Client: The target is a TauD/TfdA-like domain-containing protein from Gammaproteobacteria.

Target sequence: MDIKKELAENGFVFIPKWKPDCSIKSLAASLGTIVKISSYFNHSMISDVQVIYPKDISFSSNNQYSGKFGLNAFPLHTDLAHWSTPPKYLMLRCVSGYEEVSTKVLPLNLVADLMFDQGLRRAVAKSRGKQSVLLPLLFTNEGENCIRWDSLFLEPVNENAKSIKNLMSDYNFWNMAIDLKLINFGDTLVINNHLNFHARSSVPLELIDRQIERIYFN

Starting nanobody: QVQLVESGGALVQPGGSLRLSCAASGFTEDSRRRRWYRQAPGKEREWVATINGDPDNKAYEDSVKGRFTISRDDARNTVYLQMNSLKPEDTAVYYCAKRNGYSGSSSRRFSWGQGTQVTVSS

Folding the sequences together gives this model.
């Protein structure tokens, strides 16, 4: 399998049990340049490799998806949507997974016409936080149309962005997304974060020990 | 090869307390995640509690919330189940379990310990 070719053609790739003895960092480095998120924040508190657990809402802060959504489904979004240029790729790698929990991927090209009809080209949101900035939902990177959206970190500022927010909450969009299952150790999903939304289905309480690693790269 | 060994099961009176232990050997990086199940006579095995890689992140079945506490000692590779305010309906064989990393099959989904009997009776 040519992973770079699959990413270029399909926007995402799922690789069952991919080199399970290799670190996520070494695998991502084989595909591109690691985004050093630790250099953008307090380095002692944030790693470039993130370990993701499901968390009951009572144990999480509101600045994390688990704090906002807990064990419920995480809605469709792109990662780090509040950055001026979000990372192009994310890699999700299964440490402990379950078939009861889906990772959903929704390619922009499946919904683009509807989003443009709702005014995506003019949609603007503001980032949450101390230095709030205005960000278009549609942006250009290397001559390509790219998307950003995140209900946690972005607030619509015009009617076009409110319309897009409503689409992103639409059950039809949720149902159009492709279901992928990170079950076995080393199951790996690479997503073009500029061209796809992604989400997570709800997590049953007994499966709170689900564990995924995540890294960003360009 | 993963091996899980439970201990601490006993006969106890209603309202009493017990602490179960689950020692693990042969683990690698995921030895911290563990779960407890129980099986009463004539019933299916049911989930009781789970602890994930973050030791403060725990989940419990509704009937044991507030009475049971899962915890772990990473240095000893051991997970505990503290059971307080025990009731006759808590009588069961208690099993420790860990998720297998290389199987999607439901029959091979978990590695199980041998079980330890807890009996709550006057």
């Amino acid at each position: 399998m040519d992973i770079k070719k699959e990413l270029a053609e399909n926007g995402f790739v799922f690789i069952p049990k991919w080199k399970p003895d290799c670190s996520i960092k070494s695998l991502a480095a084989s595909l591109g340049t690691i985004v050093k998120i630790s250099s953008y924040f307090n380095h002692s508190m944030i790693s470039d490799v993130q370990v993701i657990y499901p968390k009951d809402i009572s144990f999480s802060s509101n600045n994390q998806y688990s704090g906002k959504f807990g064990l419920n489904a995480f809605p469709l979004h792109t990662d780090l949507a509040h950055w001026s240029t979000p990372p192009k790729y994310l890699m999700l790698r299964c440490v402990s997974g379950y078939e009861e929990v889906s990772t959903k991927v929704l390619p922009l090209n499946l919904v683009a016409d509807l989003m443009f009809d709702q005014g995506l080209r003019r949609a603007v949101a503001k980032s949450r936080g101390k230095q709030s900035v205005l960000l278009p939902l549609l942006f250009t990177n290397e001559g390509e149309n790219c998307i950003r959206w995140d209900s946690l970190f972005l607030e619509p500022v015009n009617e076009n962005a409110k319309s897009i927010k409503n689409l992103m909450s639409d059950y039809n969009f949720w149902n159009m997304a492709i279901d992928l299952k990170l079950i076995n150790f080393g199951d790996t999903l690479v997503i073009n974060n500029h061209l796809n939304f992604h989400a997570r289905s709800s997590v049953p309480l007994e499966l709170i020990d689900r564990q995924i690693e995540r890294i960003y790269f360009n | 090869q993963v091996q899980l060994v439970e201990s601490g099961g006993a006969l106890v009176q209603p309202g009493g307390s017990l602490r179960l232990s689950c020692a693990a050997s042969g683990f690698t990086e995921d030895s911290r995640r563990r779960r407890w199940y129980r099986q009463a006579p004539g019933k299916e095995r049911e989930w009781v509690a789970t602890i994930n890689g973050d030791p403060d992140n725990k989940a419990y079945e509704d009937s044991v919330k507030g009475r049971f506490t899962i915890s772990r000692d990473d240095a000893r590779n051991t997970v505990y189940l503290q059971m307080n305010s025990l009731k006759p309906e808590d009588t069961a064989v208690y099993y420790c379990a860990k998720r297998n990393g290389y199987s999607g099959s439901s029959s091979r989904r978990f590695s199980w310990g041998q079980g330890t009997q807890v009996t709550v009776s006057s």

Consultant: All the structures and binding outcomes here are computed predictions, not measurements.

Client: Numbering sequentially along each chain, what does R35Y+D56I do to the binder?

Consultant: This variant is predicted to bind far worse, with no reliable placement on the target. In CDR1, R35 makes a salt bridge with target D209 and hydrogen bonds to target Y98 and the E206 backbone, while D56 in CDR2 only grazes target F59. Losing the arginine is the likelier cause, though the paired edits leave that open.

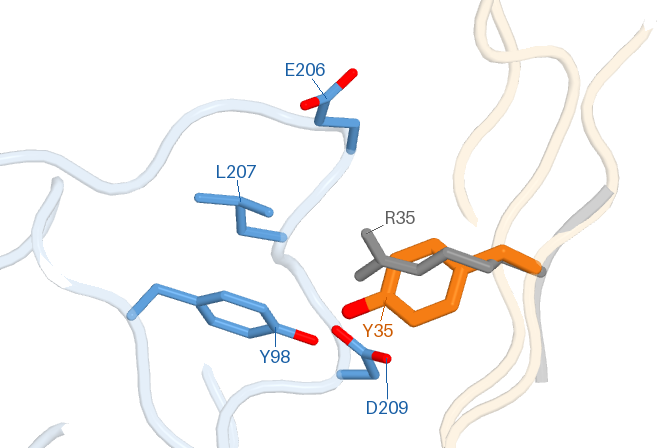
R35Y overlaid on the earlier pose, with the old side chain gray, the new one orange and target Y98, E206, L207 and D209 blue. Throughout, dashed lines are the polar contacts of just the one model drawn; some don't hold up in repeat predictions, and the text doesn't count them.

Client: What about A59V in CDR2?

Consultant: Predicted binding is sharply reduced. A59 rests against target L205 and I208, and with valine no convincing complex emerges. Valine suits those hydrophobic neighbors chemically, so its branched bulk may be the problem.

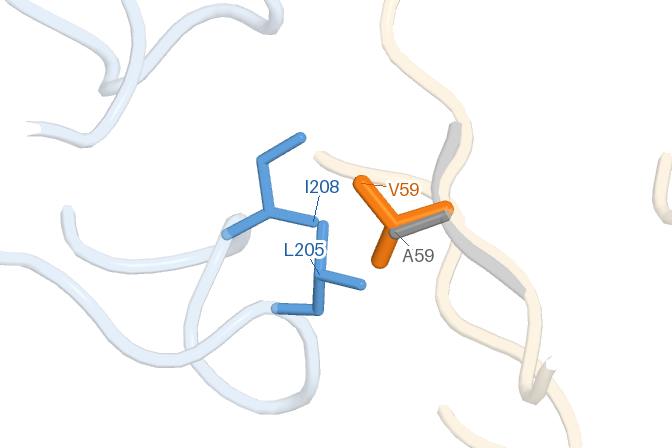
A59V overlaid on the earlier pose, beside target L205 and I208.

Client: And R35I?

Consultant: It is computed to be strongly unfavorable, and the binder's position becomes uncertain. Isoleucine can neither pair with target D209 nor replace arginine's hydrogen bonds. This lone edit suggests that those polar contacts anchor the binder.

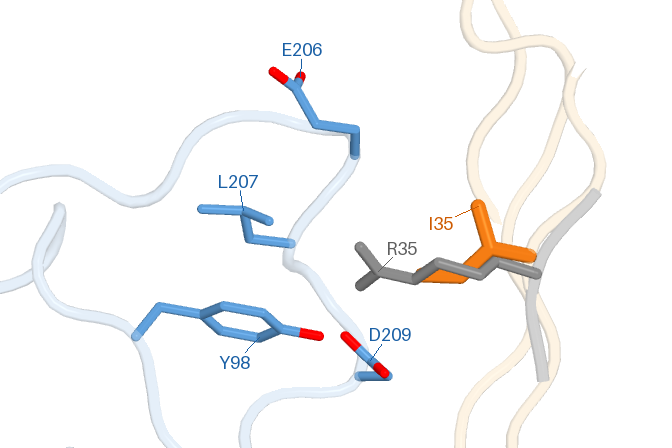
R35I with target Y98, E206, L207 and D209.

Client: How does G101L in CDR3 fare?

Consultant: It is predicted to bind better and becomes the best design so far. Glycine hardly reaches target F185, whereas leucine packs against it, plausibly burying more hydrophobic surface. The binder's framework Y37 also gains contact with target E206.

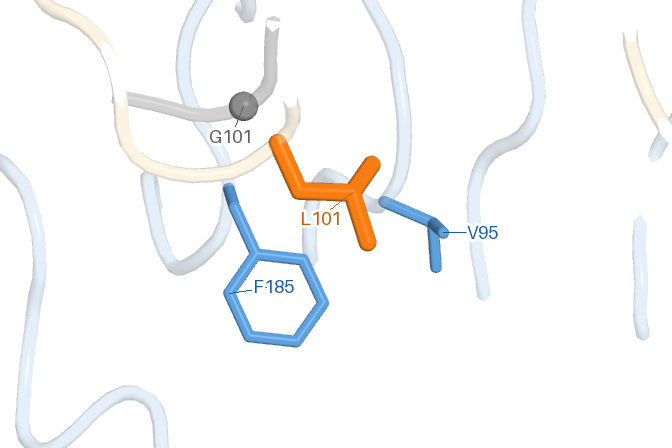
G101L with target V95 and F185.

Client: With L101 carried forward, what does D30M do?

Consultant: Predicted binding falls steeply. D30, in CDR1, has no consistent contact with the target, yet the methionine variant has no dependable bound arrangement. The contacts don't explain this result.

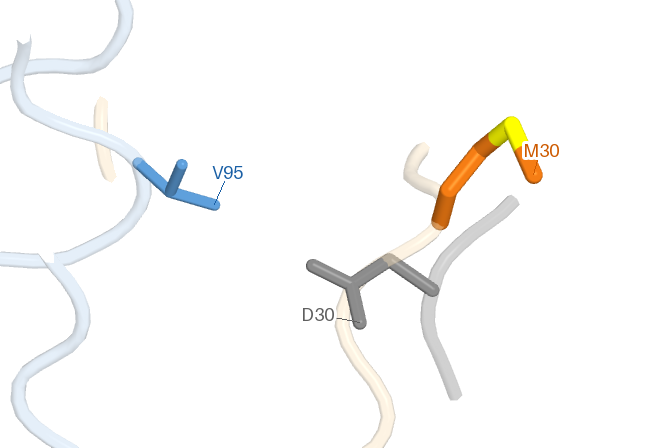
D30M overlaid on the earlier pose, with target V95.

Client: What happens with A59H?

Consultant: The variant is predicted to bind far worse and cannot be placed with confidence. Histidine is larger and more polar than the alanine lying against target L205 and I208. Together with valine, it suggests there is little spare room here.

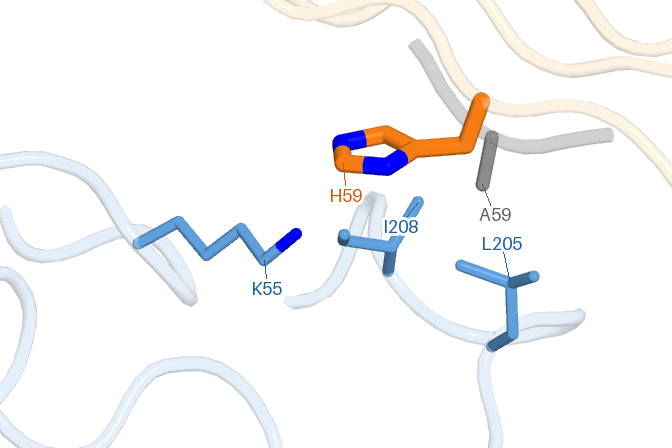
A59H with target K55, L205 and I208.

Client: And N52G+G53W in CDR2?

Consultant: Predicted binding is improved, and both edits join L101 in the best design so far. Binder N52 contacts target Y53, I208 and D209 and hydrogen-bonds to the I208 backbone, most of which glycine gives up. Next door, tryptophan replaces a glancing contact with packing against target Y53 and Q211. The ring may supply useful surface while glycine lets the loop adjust, but neither edit can be credited alone.

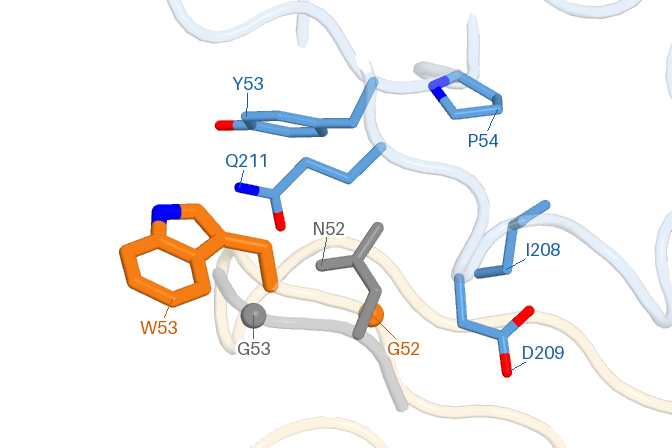
N52G+G53W with target Y53, P54, I208, D209 and Q211.

Client: What does W53Y make of that position?

Consultant: Predicted binding is essentially unchanged, so W53 stays. The tyrosine still lies against target Y53 and Q211 and also reaches target V51. Either ring appears to serve, and the added contact brings no clear benefit.

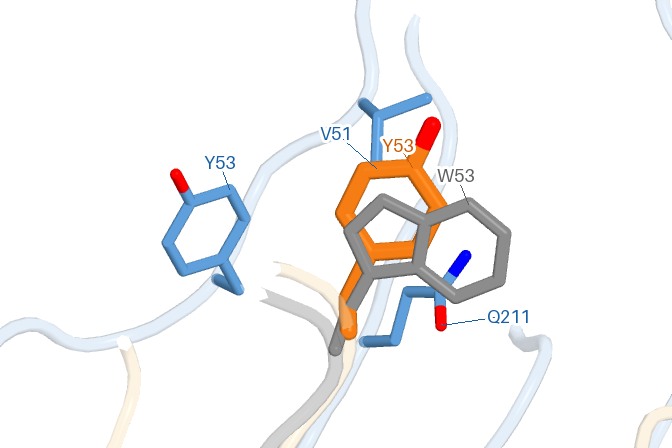
W53Y with target V51, Y53 and Q211.

Client: How does A59V behave in this background?

Consultant: It is predicted to bind worse, so alanine is kept. This time valine does sit against target L205 and I208, but target E206 loses its salt bridge with binder R35 and its hydrogen bond with binder Y37. Binder R33 gains hydrogen bonds to target S96 and the D209 backbone, apparently too little to compensate. The extra bulk may shift the neighboring interface.

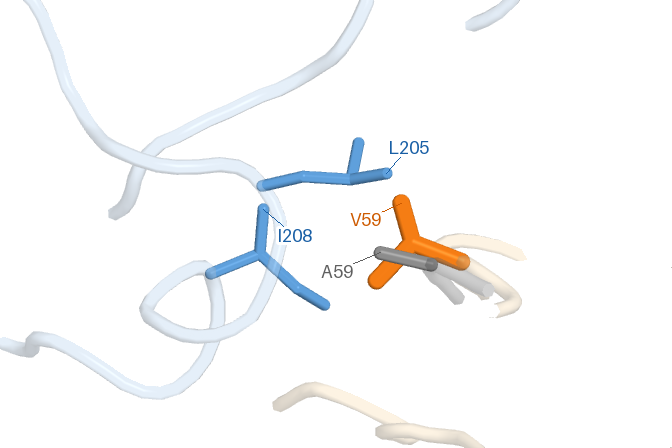
A59V with target L205 and I208.

Client: What about W53F?

Consultant: This edit is computed to be favorable and enters the best design so far. Phenylalanine only brushes target Q211, where tryptophan packs against both it and target Y53, so local contacts don't explain the gain. Elsewhere, binder R109 gains a salt bridge with target E100, and the binder's G104 backbone hydrogen-bonds to target N184. Binder R35 trades some packing and its salt bridge with target E206 for a hydrogen bond to that residue's backbone. Perhaps the smaller ring lets the binder settle differently.

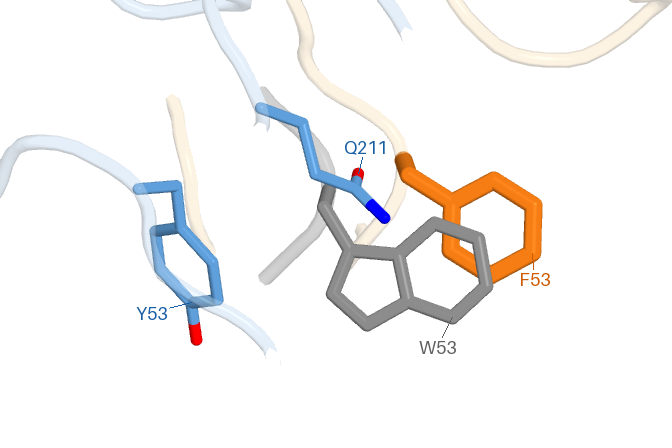
W53F with target Y53 and Q211.

Client: What is the effect of T50N+R109L?

Consultant: Predicted binding is greatly reduced, leaving no trustworthy model of the complex. T50 in CDR2 hydrogen-bonds to the target's E206 backbone and fits against I208 and D209. R109 in CDR3 lies against target Y98 and pairs with E100. Asparagine changes the shape at one site and leucine removes the charge at the other, so either or both could be responsible.

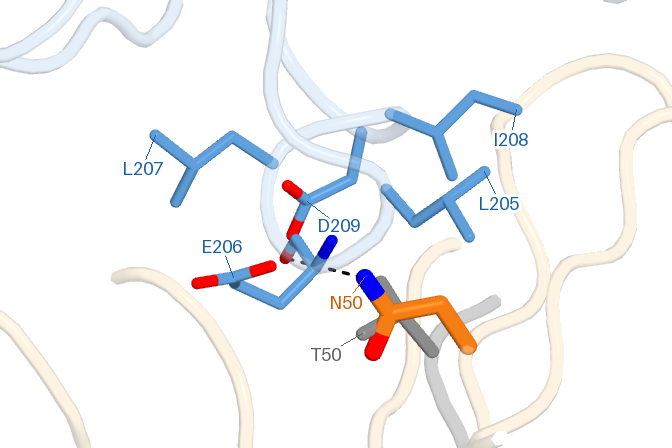
T50N with target L205, E206, L207, I208 and D209.

Client: And I51K in CDR2?

Consultant: It leaves predicted binding about the same and is not carried forward. Both side chains make only marginal contact with target D209, and lysine forms no salt bridge there. New contacts from binder D56 to target Y53 and from binder Y102 to target P20 bring no evident advantage.

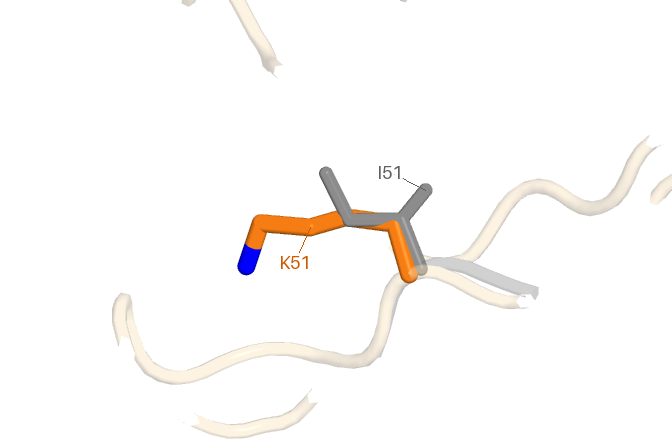
I51K, with no target residue close enough to be drawn.

Client: How about N57I, in the same loop?

Consultant: The edit is computed to be roughly neutral, and N57 remains. Asparagine touches target Y53 and hydrogen-bonds to the I208 backbone, while isoleucine packs against both residues. Hydrophobic contact may offset the loss of that bond and of another between binder D54 and target Y53.

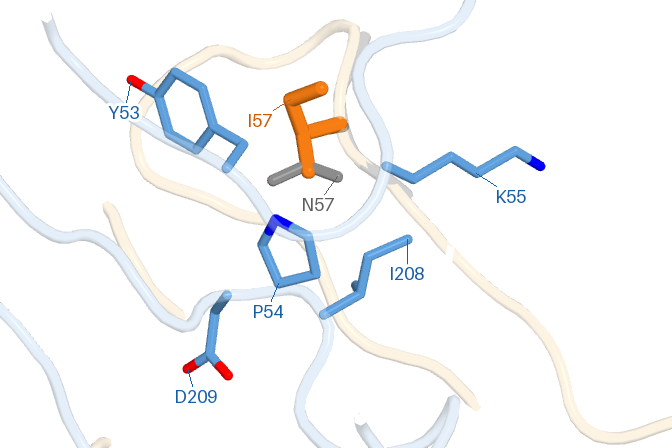
N57I with target Y53, P54, K55, I208 and D209.

Client: What does F53H do?

Consultant: Predicted binding holds about level, so F53 is retained. Histidine skims target Q211 just as phenylalanine does, which suggests that this light contact tolerates a more polar ring.

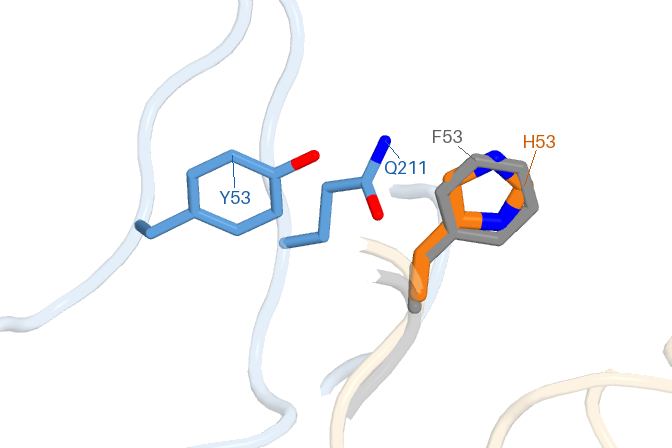
F53H with target Y53 and Q211.

Client: And R109W?

Consultant: That variant is predicted to bind far worse. Tryptophan contacts target I183 in place of arginine's packing on Y98 and salt bridge with E100. The backbones of binder L101 and G104 also lose their hydrogen bonds to target F185 and N184, respectively. Despite some new contacts elsewhere, CDR3 seems less well seated without the arginine.

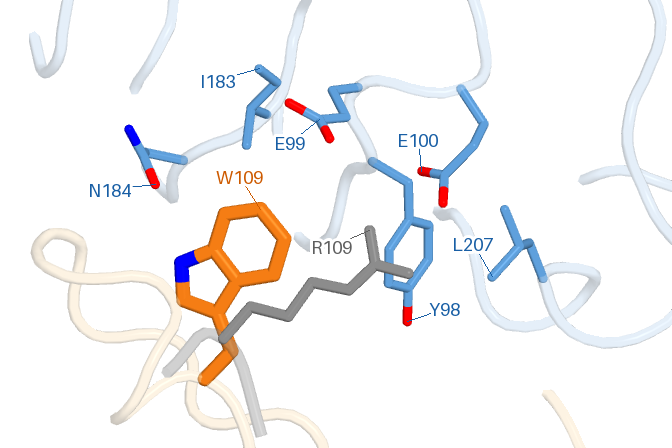
R109W with target Y98, E99, E100, I183, N184 and L207.

Client: What about T50H?

Consultant: It is computed to be highly unfavorable, with no credible docking arrangement. Threonine hydrogen-bonds to the target's E206 backbone while tucked against I208 and D209, and a histidine ring probably cannot match that close fit.

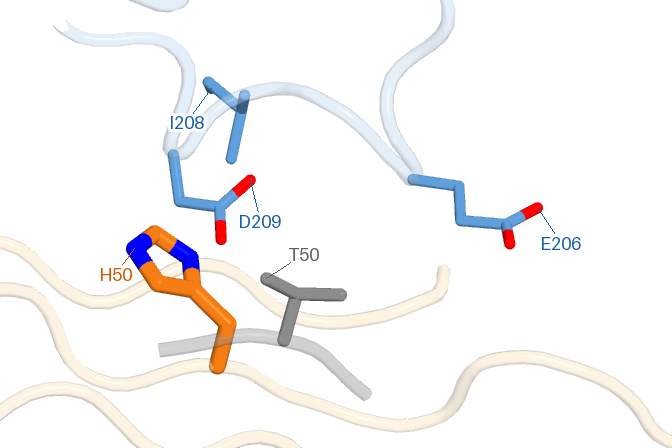
T50H with target E206, I208 and D209.

Client: Which design comes out best overall?

Consultant: The one carrying N52G+G53F+G101L, which is predicted to bind far better than the start and has a confidently modelled interface.

Its sequence: QVQLVESGGALVQPGGSLRLSCAASGFTEDSRRRRWYRQAPGKEREWVATIGFDPDNKAYEDSVKGRFTISRDDARNTVYLQMNSLKPEDTAVYYCAKRNLYSGSSSRRFSWGQGTQVTVSS

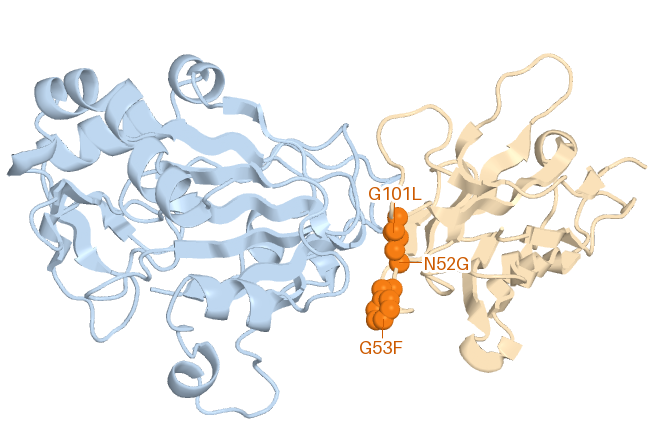
The whole final complex, with the target pale blue, the binder pale orange and the side chains that differ from the start as orange spheres.

Client: So what does this target want from a binder?

Consultant: The predictions favor arginines facing its acidic loop residues: binder R35 at target D209, and R109 at target E100, both also contacting target Y98. Along the target loop from L205 to D209, they favor small side chains, with binder T50 offering a hydrogen bond and A59 a compact hydrophobic surface. Binder R33, Y37, W47 and R99 also support the modelled interface, though no variant tests them.

They also favor leucine at binder position 101 against target F185, and glycine at 52 combined with a modest ring, phenylalanine or histidine, at 53. Binder positions 51 and 57 appear more tolerant. The edits to avoid, on these predictions, are those that enlarge the binder's residue 50 or 59 or replace its R35 or R109 with uncharged bulk, along with D30M, which is costly even without a steady target contact to lose.